# Designing a nanobody against a DsbA family oxidoreductase

The target is a DsbA family oxidoreductase from Pseudomonadota.

Target sequence: MAVRLKIDFVSDVSCPWCVIGLRNLEAALDAIGDEIDATVRFNPFELNPDMPVEGVDRAEYFASKYRMPAEEAKARSDEIKARAEGTGFAMNAGPGFRVYNTFDAHRLLEWAVDEGRQRPLKHALFQAYFTDCRNIGDHETLADIAASVGLDRAKAMEVLTSGSYAGHVRAEQRHNRDRGIQSVPTIIINDIYVINGGQPAPTFEKALRHIAGEMSKPVSPLSAVPA

Starting nanobody, numbered sequentially: QVQLQESGGGTVQPGGSLKLSCSAAPESFSSFGSVGWFRQAPGQEREFVAGIYWSDGSTYYADSVKGRFTISRDNAMNAVYLQMNSVKAEDTAVYYCAASRLRFIPGIFVSNGYWGQGTQVTVSS

Co-folded model of the target and the binder:
């Protein structure tokens, strides 16, 4: 009998470790197979909520934000790229790559829940940003990405221009902040368990099996007593 | 916001015992999903030792300490304890109390949450 898990994947579209984490999580779920029946929902997180509409040069922004020597920053970027490529995901960022505001992308991802296309849209946004180096803050670009995964382009533009789902995105971000989520990727399972970071696939598999085992146990007598 | 304070560290002989304590203020531990102990030996990454899931009181241990260490709580005193028995040289580390709004997974590094300042345990030999 399959154990049912609800997985909330807290992430940002501009987060490269979120790409790695998602692919490793999916590999772990594939390896587990029918033992676990998991649903995955993407929760918004903005690494850069104050990002201007035009974005900023990534190298310039991260040098300022992280105060990291250029040689170390390049080494870390090369490591992230290599890890992503090890999962089959190409990261093609080079000179001139920009960090963009991701709020509207998250609004589109919220709409995509109602349309049943959130996971394909999330993958397409990662590819558009990291592989194709597109402006994921641009409404025309976002609408094209939505169309590419079978969403209605005109409806996507309506969501983007109207302010729809802004309240949903803000509420979900607030809810996760109140639960202590301060970094991405973060994986929340059944609203109870937390896994931090872009863990390797075997680590996710071990964690998922642990949680599935816990969900099958009888409730302890102490936890059944009201406070 | 909550502050965690460890105590009880010190020097102990191999095979001996030591009890660590952690207190929280001003929040009660009951507002958290997990409370537990982590440790960091020199030159090593911080690792999980033991934890309690607060809602049901169930306890969890790293394989390296299972059978030797016992985590417990005192709801009235708002405290969590780590009883360390049959200690080994490899148990030498700074021990940290930690709390999270959600449940930890044993053996998985936790970067989110609230942390104490740490208390040194040295197994001399």
């Amino acid at each position: 009998m399959a154990v049912r898990l609800k997985i909330d994947f807290v992430s940002d579209v501009s987060c490269p470790w979120c790409v790695i984490g998602l692919r490793n999580l999916e590999a772990a779920l594939d390896a587990i197979g029918d033992e676990i029946d998991a649903t995955v929902r993407f929760n918004p997180f903005e690494l850069n909520p104050d990002m201007p509409v035009e974005g900023v040069d990534r190298a310039e922004y991260f040098a300022s934000k992280y105060r990291m020597p250029a040689e170390e920053a390049k080494a870390r970027s090369d490591e992230i790229k290599a890890r992503a490529e090890g999962t089959g995901f190409a990261m093609n960022a080079g000179p001139g790559f920009r960090v963009y505001n991701t709020f509207d992308a998250h609004r589109l991802l919220e709409w995509a829940v109602d349309e049943g296309r959130q996971r394909p849209l999330k993958h397409a946004l990662f590819q558009a940003y990291f592989t194709d180096c597109r402006n994921i803050g641009d409404h025309e670009t976002l609408a094209d990405i939505a169309a590419s995964v079978g969403l209605d382009r005109a409806k996507a533009m309506e969501v983007l221009t109207s302010g729809s789902y802004a309240g949903h995105v803000r509420a979900e971000q607030r809810h996760n902040r109140d639960r202590g989520i301060q970094s991405v990727p973060t994986i929340i399972i059944n609203d109870i368990y937390v896994i931090n970071g872009g863990q390797p696939a075997p680590t996710f598999e071990k964690a998922l099996r642990h949680i599935a085992g816990e969900m099958s146990k009888p409730v302890s007598p102490l936890s059944a007593v009201p406070a | 916001q909550v502050q965690l304070q460890e105590s009880g560290g010190g020097t102990v002989q191999p095979g001996g015992s030591l009890k660590l304590s952690c207190s929280a203020a001003p929040e009660s531990f009951s507002s958290f999903g997990s409370v537990g102990w982590f440790r960091q030996a020199p030159g090593q990454e911080r690792e999980f030792v033991a934890g309690i899931y607060w809602s049901d009181g169930s306890t969890y241990y790293a394989d390296s300490v299972k059978g030797r260490f016992t985590i417990s709580r005192d709801n009235a005193m708002n405290a969590v304890y780590l009883q360390m028995n049959s200690v080994k040289a490899e148990d030498t580390a700074v021990y940290y109390c930690a709390a999270s709004r959600l449940r930890f997974i044993p053996g998985i590094f936790v970067s989110n949450g609230y942390w104490g300042q740490g208390t040194q345990v040295t197994v001399s030999s």

Every structure and every effect on binding described here is computed, not measured.

## Around target Tyr193, His210 and Glu214

What does Y60F+R103Q do? Binder Tyr60, in CDR2, touches and hydrogen-bonds to target Glu214. Binder Arg103, in CDR3, pairs its backbone with target Ile192 and Val194, lies against Ile192 and Tyr193, and hydrogen-bonds to Tyr193.

Prediction: Computed affinity decreases, and the starting nanobody remains the working design. No reliable binding arrangement emerges. Both substitutions alter hydrogen-bonding groups, but their effects cannot be separated.

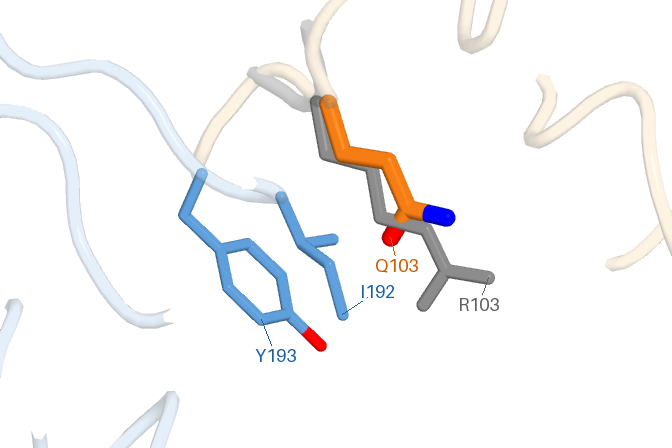
R103Q is shown beside target Ile192 and Tyr193, with the old side chain gray, the new one orange and target residues blue. Here and below, any dashes link polar atoms that lie close in one sampled model; the description keeps to bonds found in a majority of the models.

How does R103K, which keeps the positive charge beside target Ile192 and Tyr193, compare?

Prediction: It is predicted to destabilize the complex. Lysine retains the backbone pairing and packing but loses the hydrogen bond to Tyr193, suggesting that arginine's guanidinium group supplies more than charge.

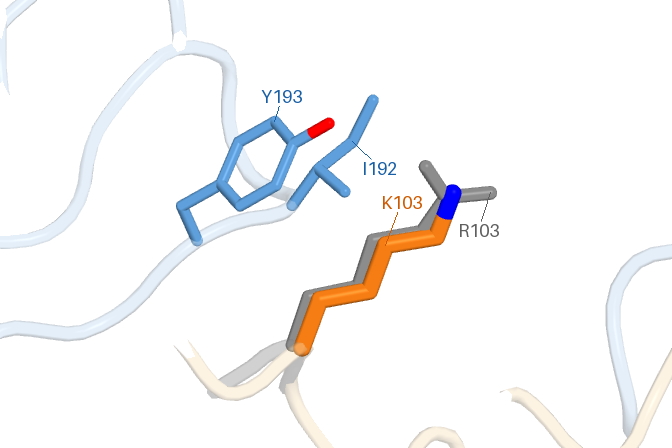
R103K is shown with target Ile192 and Tyr193.

Binder Tyr53, in CDR2, rests against target Tyr193. What follows from Y53E?

Prediction: Predicted affinity decreases sharply, and the binder cannot be placed with confidence. Glutamate gives up aromatic contact and may also be repelled by nearby target Glu214.

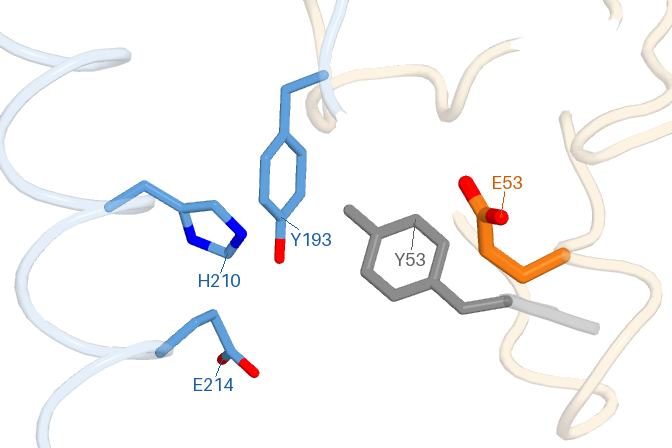
Y53E is shown with target Tyr193, His210 and Glu214.

What about Y53W+R103Q, which replaces two binder residues that touch target Tyr193?

Prediction: The pair is predicted to destabilize the complex greatly, leaving no trustworthy contacts to inspect. Tryptophan may be too bulky, but the loss of arginine could also be responsible.

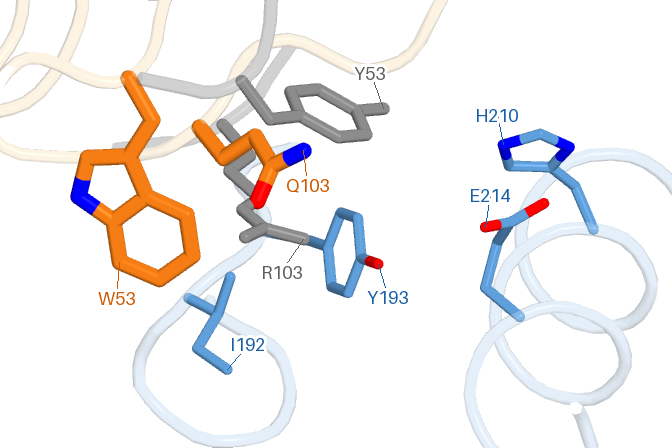
Y53W+R103Q is shown with target Ile192, Tyr193, His210 and Glu214.

Binder Pro106, in CDR3, sits against target His210. How does P106T fare?

Prediction: There is a large decrease in predicted affinity, and the bound geometry is uncertain. Proline may both supply a contact and hold the loop in shape.

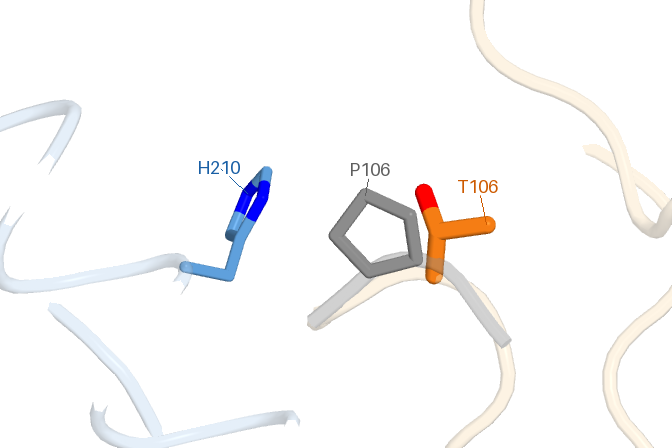
P106T is shown with target His210.

Binder Ser55, in CDR2, only grazes target Ser223. What is the effect of S55D?

Prediction: Predicted affinity increases greatly, and S55D enters the working design. Asp55 has no lasting target contact, but binder Tyr53 gains a hydrogen bond to target His210. The benefit may be indirect, through the positioning of CDR2.

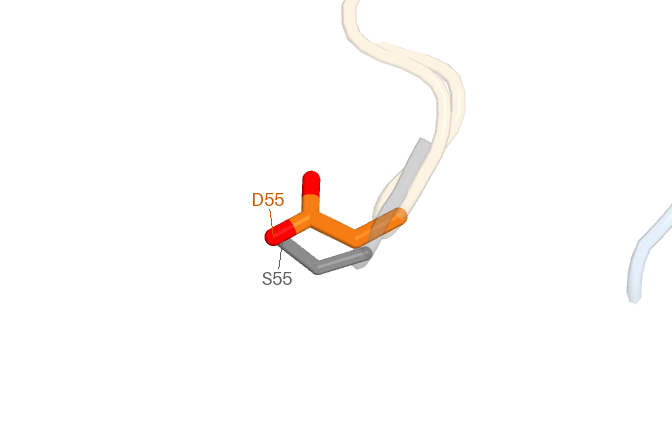
S55D is shown with no target residue near enough to draw.

With Asp55 in place, binder Arg103 still engages target Ile192, Tyr193 and Val194. What does R103N do?

Prediction: It is predicted to destabilize the complex severely, and no dependable placement results. Asparagine is probably too short to reproduce arginine's packing and side-chain hydrogen bond.

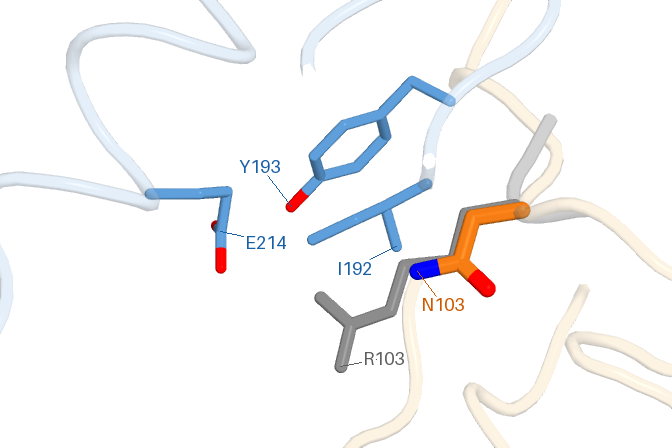
R103N is shown with target Ile192, Tyr193 and Glu214.

## CDR3 beside target Asn196

The backbone of binder Ser111 hydrogen-bonds to target Asn196, while binder Tyr114 has no persistent target contact. What happens with S111H+Y114T?

Prediction: Modelled affinity decreases. Neither new residue holds a target contact, so the bond to Asn196 disappears, and binder Tyr53 and Ile105 lose their interactions with target His210. The loops may shift, though neither substitution can be singled out.

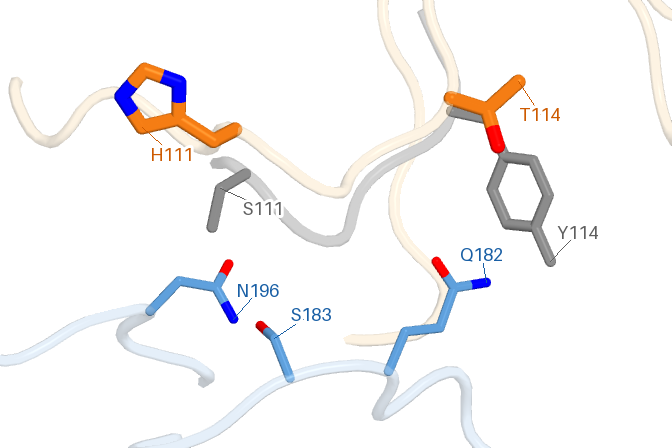
S111H+Y114T is shown with target Gln182, Ser183 and Asn196.

Binder Val110 just brushes target Asn196. How does V110P compare?

Prediction: It is predicted to stabilize the complex and joins S55D in the working design. Proline touches Asn196 just as lightly, so contacts do not explain the gain. Its ring may restrain CDR3 in a useful shape.

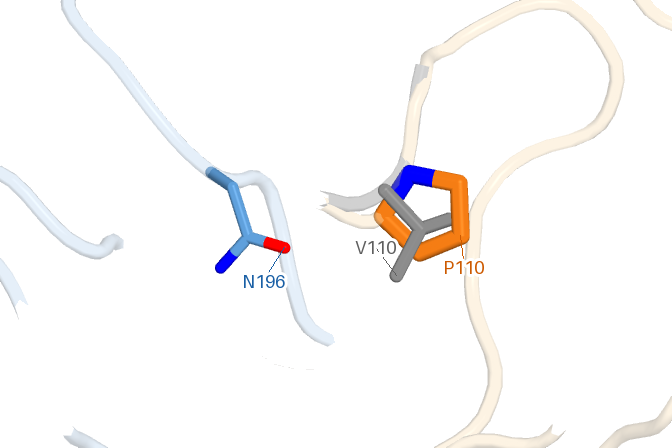
V110P is shown with target Asn196.

## The hydrophobic patch and the neighbouring polar loop

Binder Ile105 nestles between a target strand and helix, touching Tyr193, Ile195, Ala207, His210 and Ile211. What does I105V change?

Prediction: Predicted affinity decreases. Valine keeps all those contacts except His210. Binder Ile108 picks up target Gln199, but binder Tyr53 loses its hold on target His210 and Glu214. Isoleucine's extra carbon probably helps fill this space.

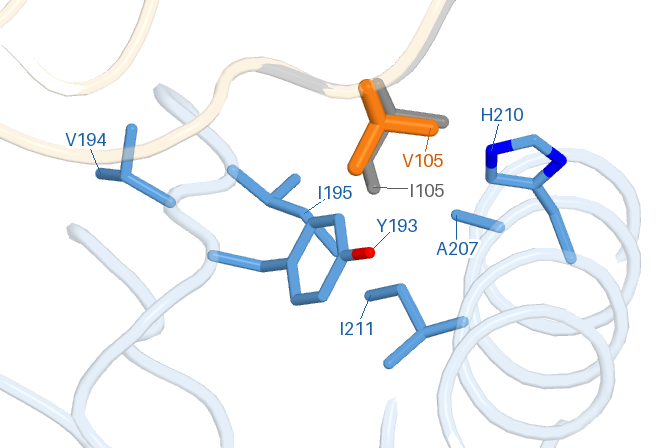
I105V is shown with target Tyr193, Ile195, Ala207, His210 and Ile211.

Binder Ile108 touches target Ile195 and Thr203, while binder Asn112 hydrogen-bonds to target Gln182, Ser183, Thr186 and Asn196. What comes of I108L+N112D?

Prediction: Computed affinity increases, and the working design takes both substitutions. Leu108 touches only Thr203. Asp112 loses the Thr186 bond but keeps those to Gln182 and Ser183, adds packing and a backbone hydrogen bond to Gln182, and now bonds to Asn196 through its side chain. A carboxylate may suit these hydrogen-bond donors, although its contribution cannot be separated from leucine's.

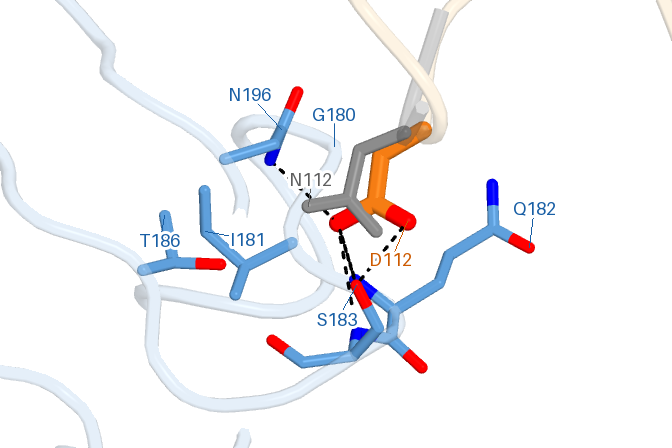
N112D is shown with target Gln182, Ser183, Thr186 and Asn196.

What if D112Y then replaces the binder aspartate bonded to target Gln182, Ser183 and Asn196?

Prediction: The complex is predicted to be much less stable. Tyrosine leans on target Gln182, Val194 and Asn196 without hydrogen bonds, and binder Tyr60 loses a bond to target Lys217. Since asparagine and aspartate both form bonding networks here, the site appears to prefer compact polar groups.

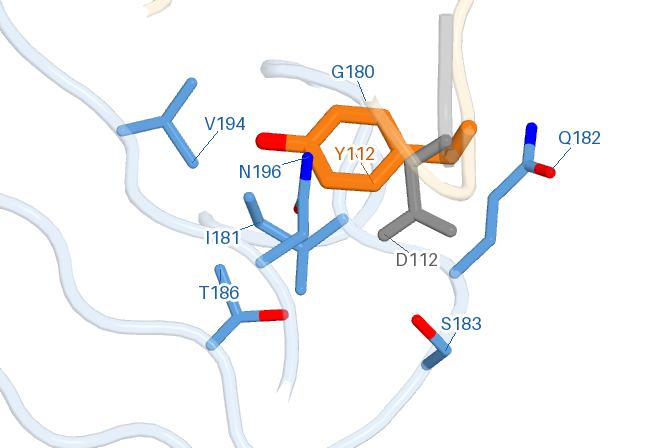
D112Y is shown with target Gln182, Ser183, Val194 and Asn196.

Binder Ile105 still spans target Tyr193, Ile195, Ala207, His210 and Ile211. How does an aromatic ring fare there, in I105Y?

Prediction: Predicted affinity decreases steeply. Tyrosine gains a backbone hydrogen bond with target Val194 but packs against only Ala207 and His210, and binder Tyr53 again loses His210 and Glu214. The ring probably cannot settle where the branched chain fits.

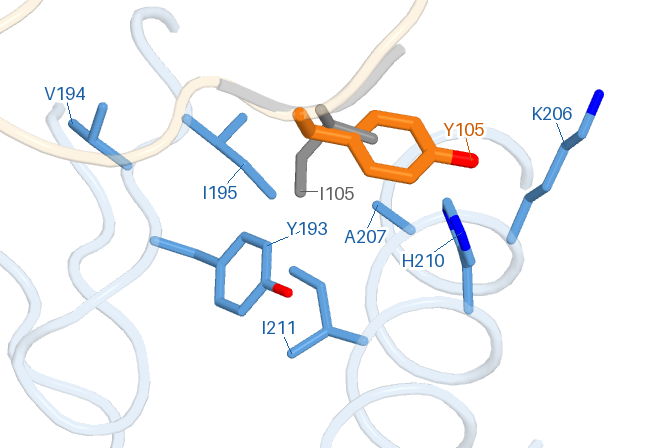
I105Y is shown with target Tyr193, Val194, Ala207, His210 and Ile211.

Binder Tyr60 now touches target His210 and hydrogen-bonds to Glu214 and Lys217, while binder Ile105 bridges the same strand and helix. What does Y60G+I105F do?

Prediction: Together they are predicted to destabilize the complex strongly. Gly60 makes no sustained target contact, and Phe105, like tyrosine, packs against only Ala207 and His210. Poor aromatic fit and the missing Tyr60 side chain may both contribute.

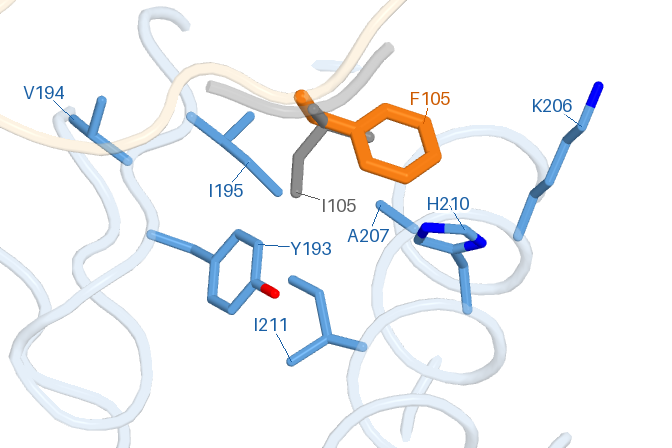
I105F is shown with target Tyr193, Ile195, Ala207, His210 and Ile211.

## The whole interface

The best design carries S55D+I108L+V110P+N112D, with a confidently modelled interface and much higher predicted affinity than the starting nanobody.

Its sequence: QVQLQESGGGTVQPGGSLKLSCSAAPESFSSFGSVGWFRQAPGQEREFVAGIYWDDGSTYYADSVKGRFTISRDNAMNAVYLQMNSVKAEDTAVYYCAASRLRFIPGLFPSDGYWGQGTQVTVSS

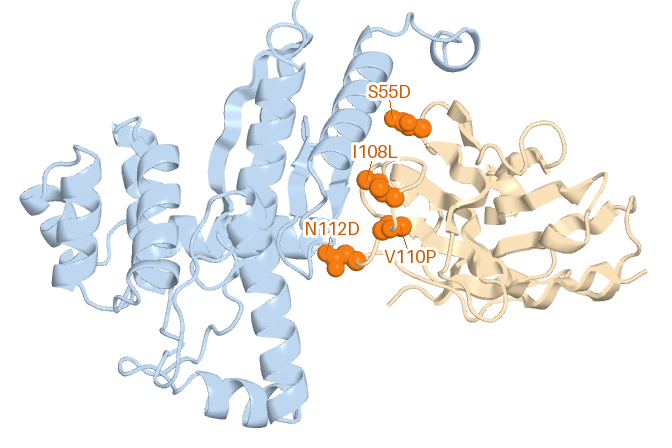
The whole complex is shown with the target pale blue, the binder pale orange and side chains that differ from the start as orange spheres.

The predictions favor a CDR3 that pairs its backbone with the target strand at Ile192 and Val194, with binder Leu102 providing hydrophobic contact alongside. Arginine is preferred at binder position 103, where it hydrogen-bonds to target Tyr193 and, in the best design, forms a salt bridge with target Glu214. They also favor isoleucine at 105 between strand and helix, proline at 106 against target His210, and a compact hydrogen-bond acceptor at 112, best seen as Asp112 together with Leu108.

In CDR2, the predictions favor keeping Tyr53 and Tyr60, which combine ring packing with hydrogen bonds around target His210 and Glu214. Binder Asp55 and Pro110 help with little direct contact, perhaps by shaping their loops. The predictions weigh against lysine or asparagine at 103, glutamate at 53, valine or an aromatic ring at 105, threonine at 106, and a bulky tyrosine at 112.